A minibinder for holo-[acyl-carrier-protein] synthase

This site on holo-[acyl-carrier-protein] synthase from a Verrucomicrobiales bacterium posed a problem of mixed chemistry. Its helices presented aromatic and aliphatic side chains among several arginines, while a neighboring strand carried aspartates. A binder had to cover the greasy surface without stranding those charges away from water or a partner.

Target sequence: MIVGTGLDIIDVERVRAIHQRWGDRFLSRFLGDAEKAYFCAAADPAPGIAARFAAKEAVSKALGTGIGGRVGWHDIEIANEPSGRPNVTLQAGALEVLQELGGRQVLISLSHSQGQAAAMAVIEG

Starting binder sequence: EVIQERFIFDTKEEAKKKLLELAKKYNMEEEDGDFYYSNPLYAIAGMKEENGKWVVDFELDPKYANR

The predicted pose of the binder on its target:
Amino acid sequence: MIVGTGLDIIDVERVRAIHQRWGDRFLSRFLGDAEKAYFCAAADPAPGIAARFAAKEAVSKALGTGIGGRVGWHDIEIANEPSGRPNVTLQAGALEVLQELGGRQVLISLSHSQGQAAAMAVIEG
Amino acid sequence: EVIQERFIFDTKEEAKKKLLELAKKYNMEEEDGDFYYSNPLYAIAGMKEENGKWVVDFELDPKYANR
Repeated sequence: MIVGTGLDIIDVERVRAIHQRWGDRFLSRFLGDAEKAYFCAAADPAPGIAARFAAKEAVSKALGTGIGGRVGWHDIEIANEPSGRPNVTLQAGALEVLQELGGRQVLISLSHSQGQAAAMAVIEG
Repeated sequence: EVIQERFIFDTKEEAKKKLLELAKKYNMEEEDGDFYYSNPLYAIAGMKEENGKWVVDFELDPKYANR
């Protein structure tokens, strides 16, 4: 049973510009250390970073909260399985909200094209 | 349209005052005393010493105001 959905789209070039100007301080606002390490060897990390931003926004929308208050950027961790498939782990306020909704897991899908990164989130209960 | 502004001051206190004004205006949160932000794509400000002056850099993207 689906108990929530969310979608977000952002400009990759905006993310690239901020990352170039502000560096790690920008990334640390919405990515944890493990998430940042994933991009360490990337030749062009901007699309992937943008997709993670969109994904956390989409997850927060699927939870019905948005980012802020109960659900923070760091409550949502995105990682890749060996297959390349992204997965989501929730903690703290985000996990509490998931449980209140009767949700069992969060599924995400990421894509980017023509300078935009998109993410969708589905909460299954 | 992205807005980028740079403010230059003789003293750290003047720069910090400007940074705090921007933080209040755009509801930005402090990190480490010299870096302020709201949603990471909406408003960011930071200060640093550069060439004997104190610089405040500010960036705002109105497109992300309600995110």

All structures and outcomes here were computed, and none was measured. Each step made substitutions in the template, meaning the best binder up to that point. At the start, binder Pro40 and Leu41 lay against target Phe26 and Phe53, binder Ile44 met target Trp22, and binder carboxylates paired with target Arg14, Arg21 and Arg25.

The first step, E5R, reversed the charge of a glutamate on the binder's first strand that only grazed target Arg21. Computed binding was essentially unchanged, and the template stood. The arginine made equally little contact, suggesting that the position was too peripheral for its charge to matter.

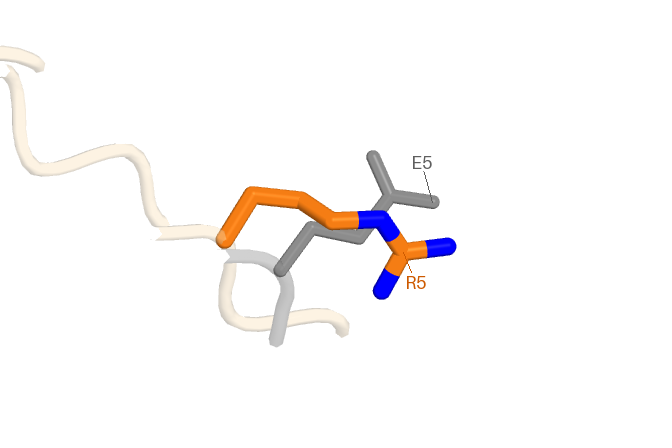
E5R, with the old side chain gray and the new one orange; target residues, blue in these close-ups, are here too distant to be drawn. In every panel, a dashed line is a polar contact in that particular model; the text counts only contacts that most of the models share.

N39T+K63E altered two binder loop residues: Asn39, hydrogen-bonded to target Glu57, and Lys63, salt-bridged to target Asp11. The predicted loss was large. The model could not place this variant reliably, so its contacts were unknown. A glutamate facing Asp11 would plausibly have turned attraction into repulsion, but the two substitutions were not tested apart.

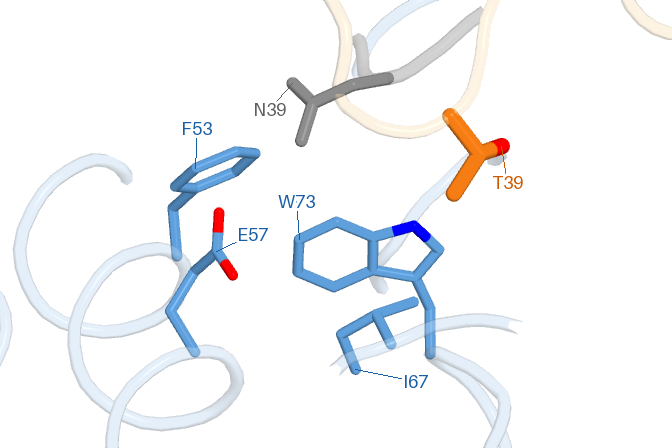
N39T, with the variant laid onto the template's pose beside target Phe53, Glu57, Ile67 and Trp73.

G46M added a side chain on the fourth strand, where glycine had scarcely reached target Trp22. The variant was about as likely to bind, by the model, and was not kept. Methionine settled against Trp22, while binder Glu59 shifted its packing from target Arg14 to that same ring. Extra contact with the tryptophan evidently brought no net benefit here.

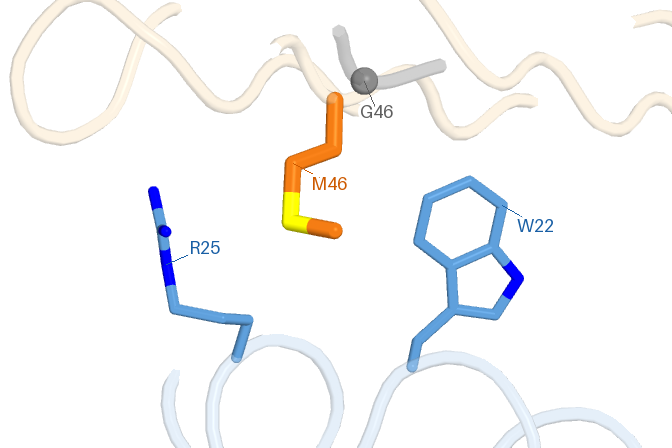
G46M beside target Trp22 and Arg25.

E5Y+L41K+D57N replaced the binder's peripheral Glu5, the loop leucine resting on target Phe26 and Phe53, and a fifth-strand aspartate that paired with target Arg21 and touched Trp22. Computed binding went down sharply, and no dependable pose emerged. The cost of burying a charged lysine between phenylalanines was a likely cause, although losing the aspartate's charge could have contributed.

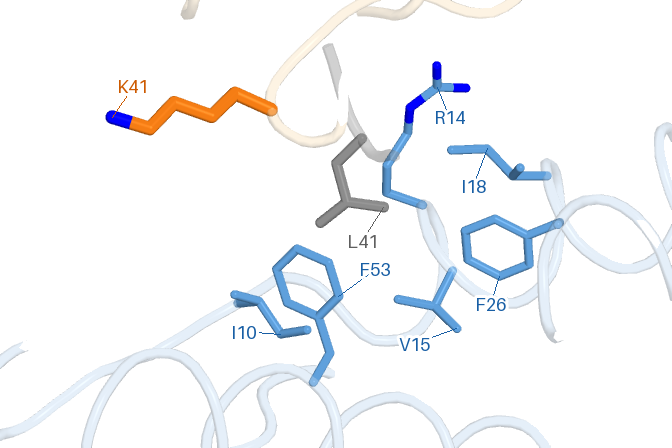
L41K, with the variant laid onto the template's pose among target Ile10, Arg14, Val15, Ile18, Phe26 and Phe53.

V2Y+D57W put aromatic rings in place of a loop valine lying against target Arg14 and the aspartate that met target Arg21 and Trp22. The pair was predicted to destabilize the complex. The tyrosine added a hydrogen bond to Arg14, and the new tryptophan lay against Arg21 and Trp22, but the salt bridge was gone. Binder Pro40, Glu59 and Arg67 also lost contacts, so the larger rings may have disturbed the surrounding fit.

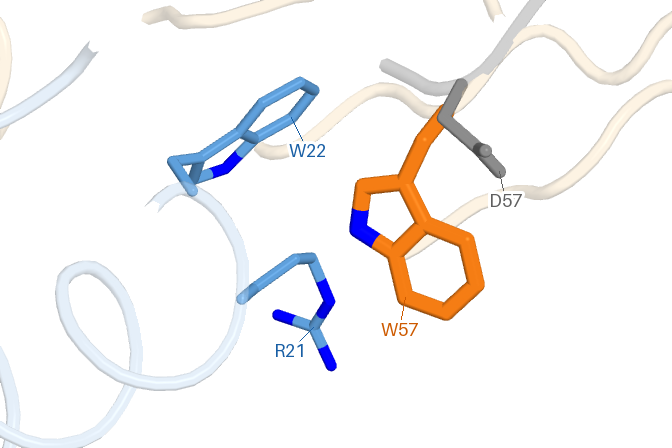
D57W beside target Arg21 and Trp22.

D34G+E59Q removed two binder carboxylates. Asp34, on the third strand, had paired with target Arg25, while Glu59, on the fifth, had bridged target Arg14 and Arg21 and hydrogen-bonded to Trp22. The result was a predicted loss. Glycine made no lasting contact, and glutamine offered hydrogen bonds to Arg21 and Trp22 but no salt bridges. Neutral groups probably served these arginines less well, though each substitution's share was unresolved.

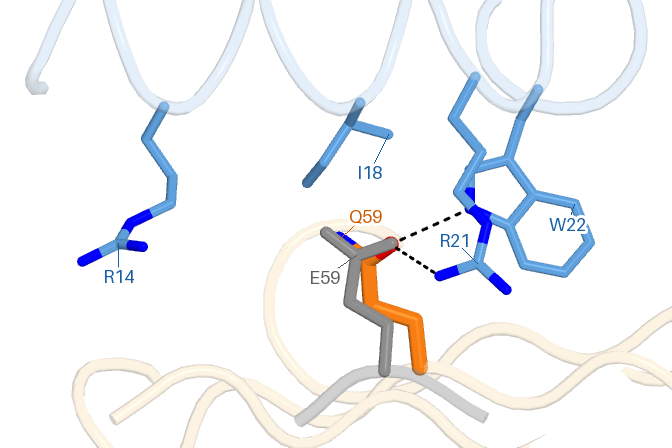
E59Q among target Arg14, Ile18, Arg21 and Trp22.

I44E exchanged the fourth-strand isoleucine that rested on target Trp22 for glutamate. By the model, this variant was far less likely to bind. The glutamate still touched Trp22 and even hydrogen-bonded to it, while binder Asp34 lost its salt bridge to target Arg25. The new bond probably could not repay the cost of stripping water from a carboxylate in a nonpolar setting.

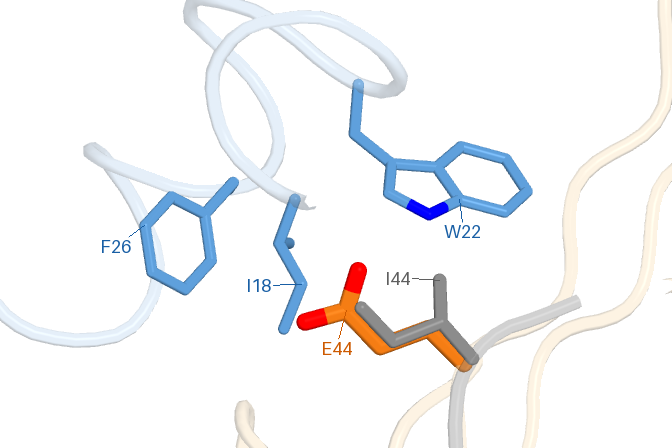
I44E beside target Ile18, Trp22 and Phe26.

Q4L+E31Q changed residues on the first and second strands that had only brushed target Arg21 and Arg29, respectively. Computed binding went up, and both substitutions entered the template. Leucine lay along Arg21, while glutamine packed against Arg29 and hydrogen-bonded to it and to the backbone of target Ser28. Binder Tyr36 gained contacts with target Arg25 and Arg29 as binder Val2 and Phe35 lost their packing. Arginine offers a hydrocarbon stem as well as a charge, which may explain why uncharged side chains suited these positions.

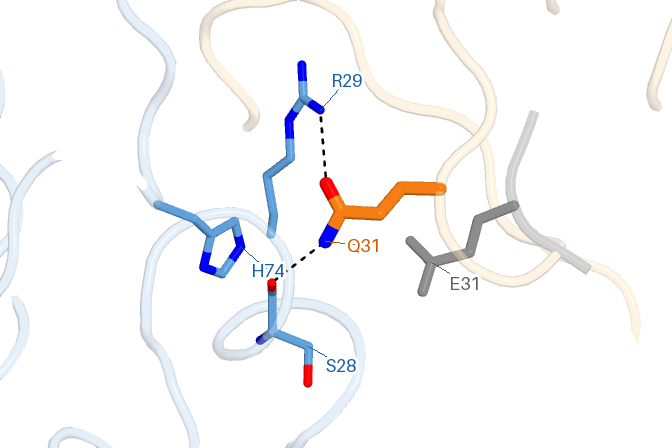
E31Q beside target Ser28, Arg29 and His74.

L4Y+Y36K+R67F replaced the leucine on target Arg21, the third-strand tyrosine on target Arg25 and Arg29, and the terminal arginine that engaged target Asp8 and the Ile9 backbone. A predicted loss followed. The new tyrosine still covered Arg21, but the lysine found no stable partner and the phenylalanine hardly reached target Glu57. Binder Gln31 also lost its hydrogen bonds. Removal of the binder's Tyr36 ring was a plausible cause, though it was not isolated.

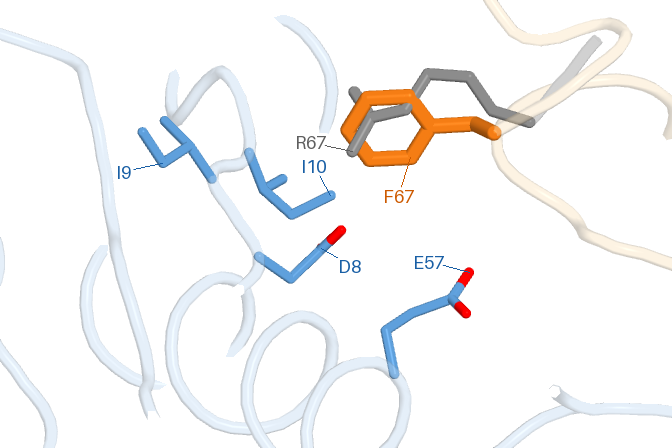
R67F with target Asp8, Ile9, Ile10 and Glu57.

R67M changed only the terminal arginine, with its salt bridge to target Asp8 and hydrogen bond to the Ile9 backbone. Computed binding held level, and the template kept its arginine. Methionine made no persistent contact, so those polar interactions appeared dispensable, perhaps because they lay at a mobile, solvated chain end. This also pointed to the other two substitutions as the source of the preceding loss.

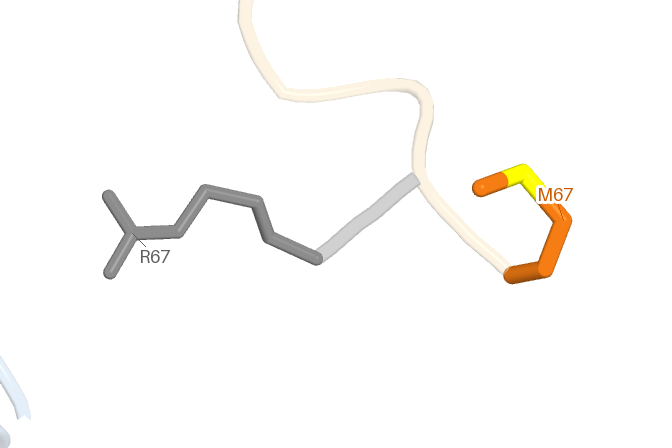
R67M, with the old binder laid onto the new pose and no target residue near enough to be drawn.

K48E reversed the charge of a fourth-strand lysine at the fringe of target Arg25. It was predicted to stabilize the complex and was carried forward. The glutamate packed against Arg25 and formed a salt bridge with it. With no other contacts changing, the likely reason was that an attractive charge had replaced a repulsive one.

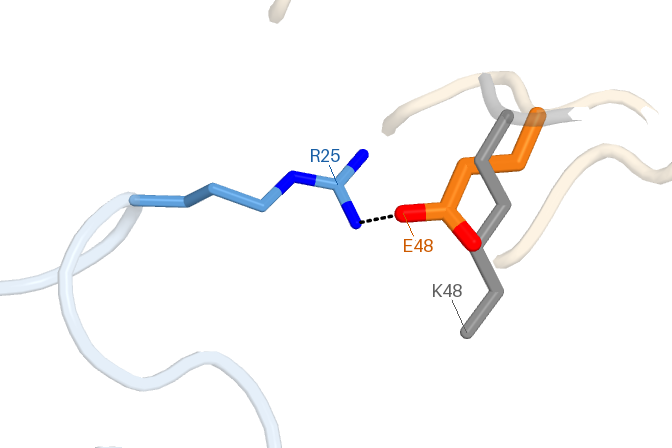
K48E beside target Arg25.

K12E+Q31Y+D32N changed a helix lysine and a loop aspartate, neither in regular contact with the target, along with the glutamine bonded to target Ser28 and Arg29. This step gave a predicted gain, and all three joined the template. The tyrosine spread across target Ser28, Arg29 and His74 and hydrogen-bonded to the histidine, while binder Glu12 and Asn32 stayed clear. Elsewhere, binder Leu41 reached target Arg14, binder Glu29 lost a salt bridge to target Arg29, and binder Glu48 eased away from target Arg25. The ring's wider coverage was the most direct explanation, although its companions may have helped indirectly.

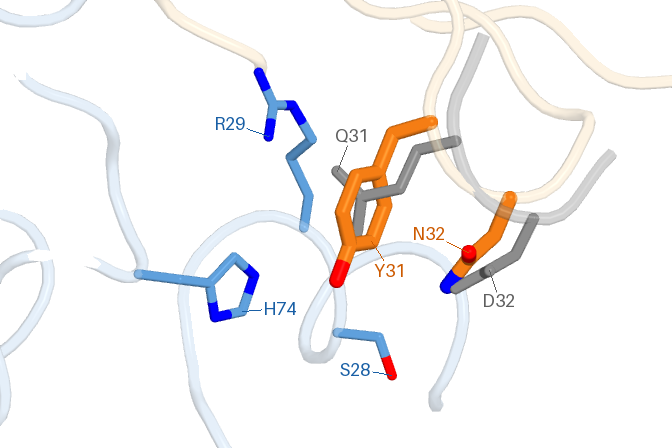
Q31Y+D32N with target Ser28, Arg29 and His74.

L4S put a small polar residue in place of the leucine lying along target Arg21. Computed binding went down. Serine hydrogen-bonded to Arg21 and binder Asp57 regained a salt bridge to it, but binder Glu59 lost its packing against target Trp22. Nonpolar cover from position 4 seemed to be worth more than the added polar contacts.

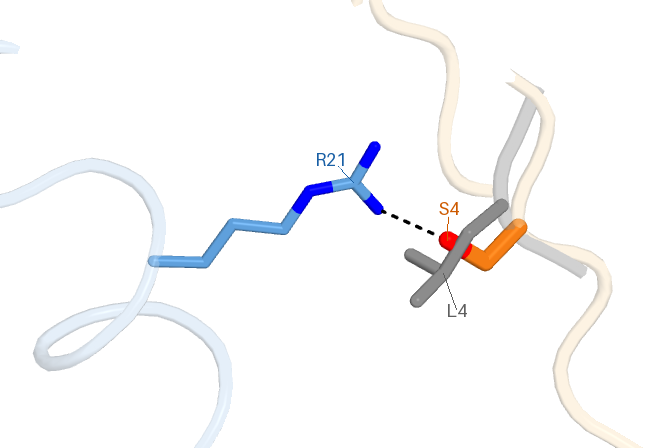
L4S beside target Arg21.

Y36A+N39Q+E48R altered the tyrosine that held target Arg29 and the Arg25 backbone, the asparagine now resting on target Phe53, and the glutamate by then only skimming Arg25. Together they were predicted to destabilize the complex severely. Neither alanine nor arginine kept hold of the target, and glutamine only grazed target Glu57. Binder Tyr31 also let go of target His74, and binder Ser38 of target Trp73. A missing ring, a longer loop side chain and a positive charge near Arg25 could each have contributed.

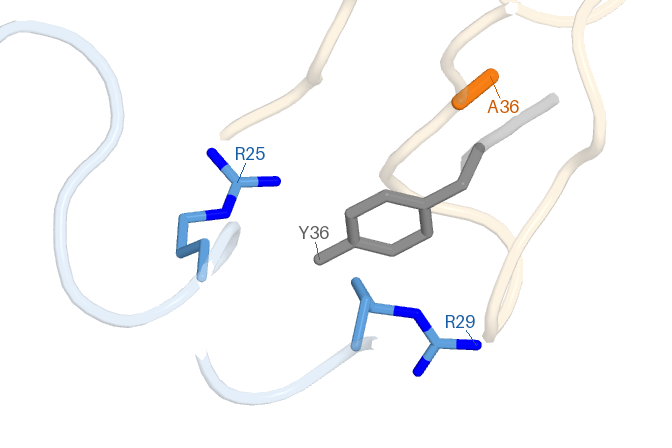
Y36A beside target Arg25 and Arg29.

F58L+Y64V replaced a fifth-strand phenylalanine with no regular target contact and a loop tyrosine that hydrogen-bonded to target Asp11 and leaned on Arg14. The prediction hardly moved, and the template was retained. Valine gave up the tyrosine's contacts, and leucine just reached target Trp22. Either the lost contacts mattered little, or new packing by binder Val2 on Arg14 and binder Ile44 on target Phe26 made up for them.

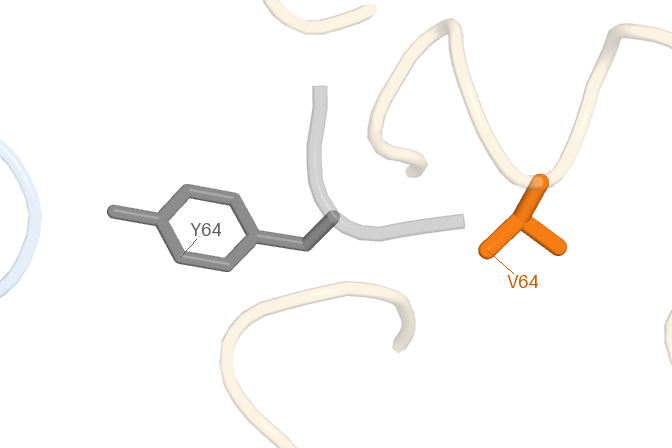
Y64V, with the old binder laid onto the new pose and no target residue near enough to be drawn.

L4A+E29Y shortened the leucine on target Arg21 and replaced a second-strand glutamate that no longer engaged the target. The variant was less likely to bind, by the model. Alanine scarcely reached Arg21, and the tyrosine found no partner. As with serine at position 4, binder Asp57 recovered its salt bridge and binder Glu59 lost packing on target Trp22, which suggested that the missing leucine was again responsible.

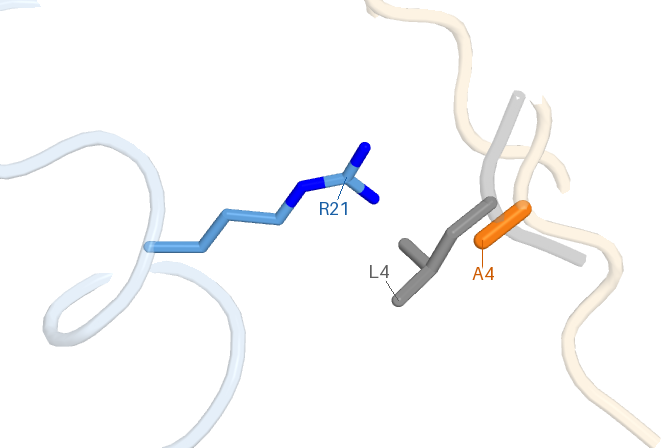
L4A beside target Arg21.

A45F enlarged a fourth-strand alanine that made only glancing contact with target Trp22. Computed binding fell steeply. Phenylalanine touched Trp22 no more closely, and binder Asn39 lost its packing on target Phe53. These small contact changes did not explain the size of the loss; strain within the binder's own fold was one possibility.

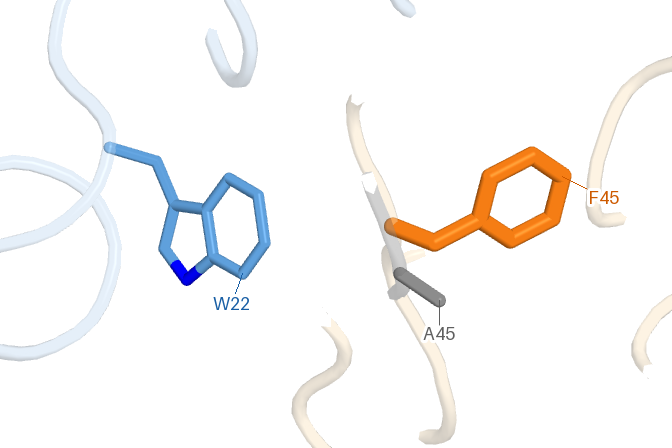
A45F beside target Trp22.

I44D+D61Q+R67A replaced the isoleucine on target Ile18 and Trp22, a loop aspartate paired with target Arg14, and the arginine bonded to the target's Ile9 backbone. A large predicted loss resulted, and the binder could not be positioned with confidence. The earlier single substitutions made a carboxylate at position 44 the leading suspect and the terminal change an unlikely one. Removing the charge opposite Arg14 may have added to the cost.

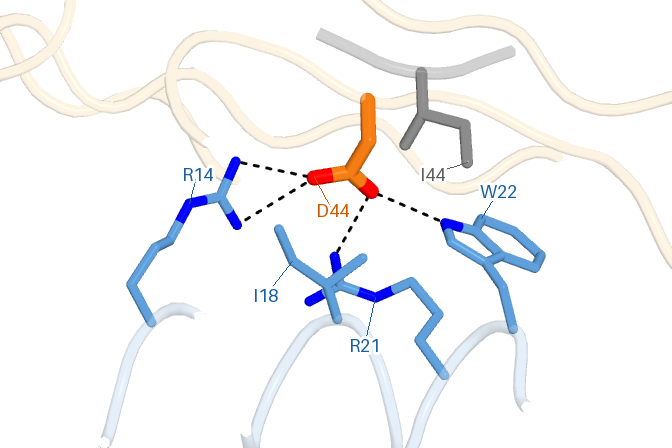
I44D with target Arg14, Ile18, Arg21 and Trp22.

The best design overall carried Q4L+K12E+E31Y+D32N+K48E. By the model, it was far more likely to bind than the starting binder, and its interface was predicted with confidence.

Final binder sequence: EVILERFIFDTEEEAKKKLLELAKKYNMEEYNGDFYYSNPLYAIAGMEEENGKWVVDFELDPKYANR

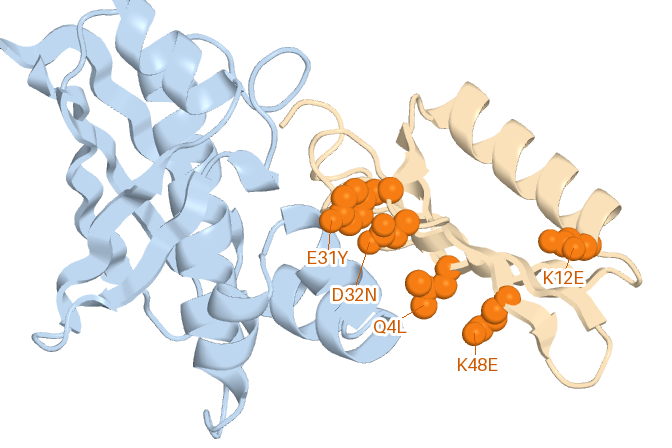
The whole final complex, with the target pale blue, the binder pale orange and the side chains that differ from the start shown as orange spheres.

The predictions favored a nonpolar center, with binder Pro40 and Leu41 against target Phe26 and Phe53, and binder Ile44 against target Ile18 and Trp22. The evidence was most direct for position 44; Leu41 was changed only in combination, and Pro40 was never varied. Around that center, they favored side chains large enough to lie along the target's arginines: leucine at binder position 4 for Arg21, and tyrosines at 31 and 36 for the surface formed by Arg25, Ser28, Arg29 and His74. Acidic residues were preferred at binder position 48, near target Arg25, and, judging from combined substitutions, at 34, 59 and 61, facing target Arg25, Arg21 and Arg14. Binder positions 5, 46, 58, 64 and 67 each tolerated a change with little effect.

The predictions argued against charge in the nonpolar center, a small residue at binder position 4 and a bulky ring at 45. Less certainly, they argued against replacing binder Asn39 or placing an acid opposite target Asp11. Added hydrogen bonds did not rescue variants that gave up a well-placed hydrophobic side chain or the carboxylates facing the target's arginines.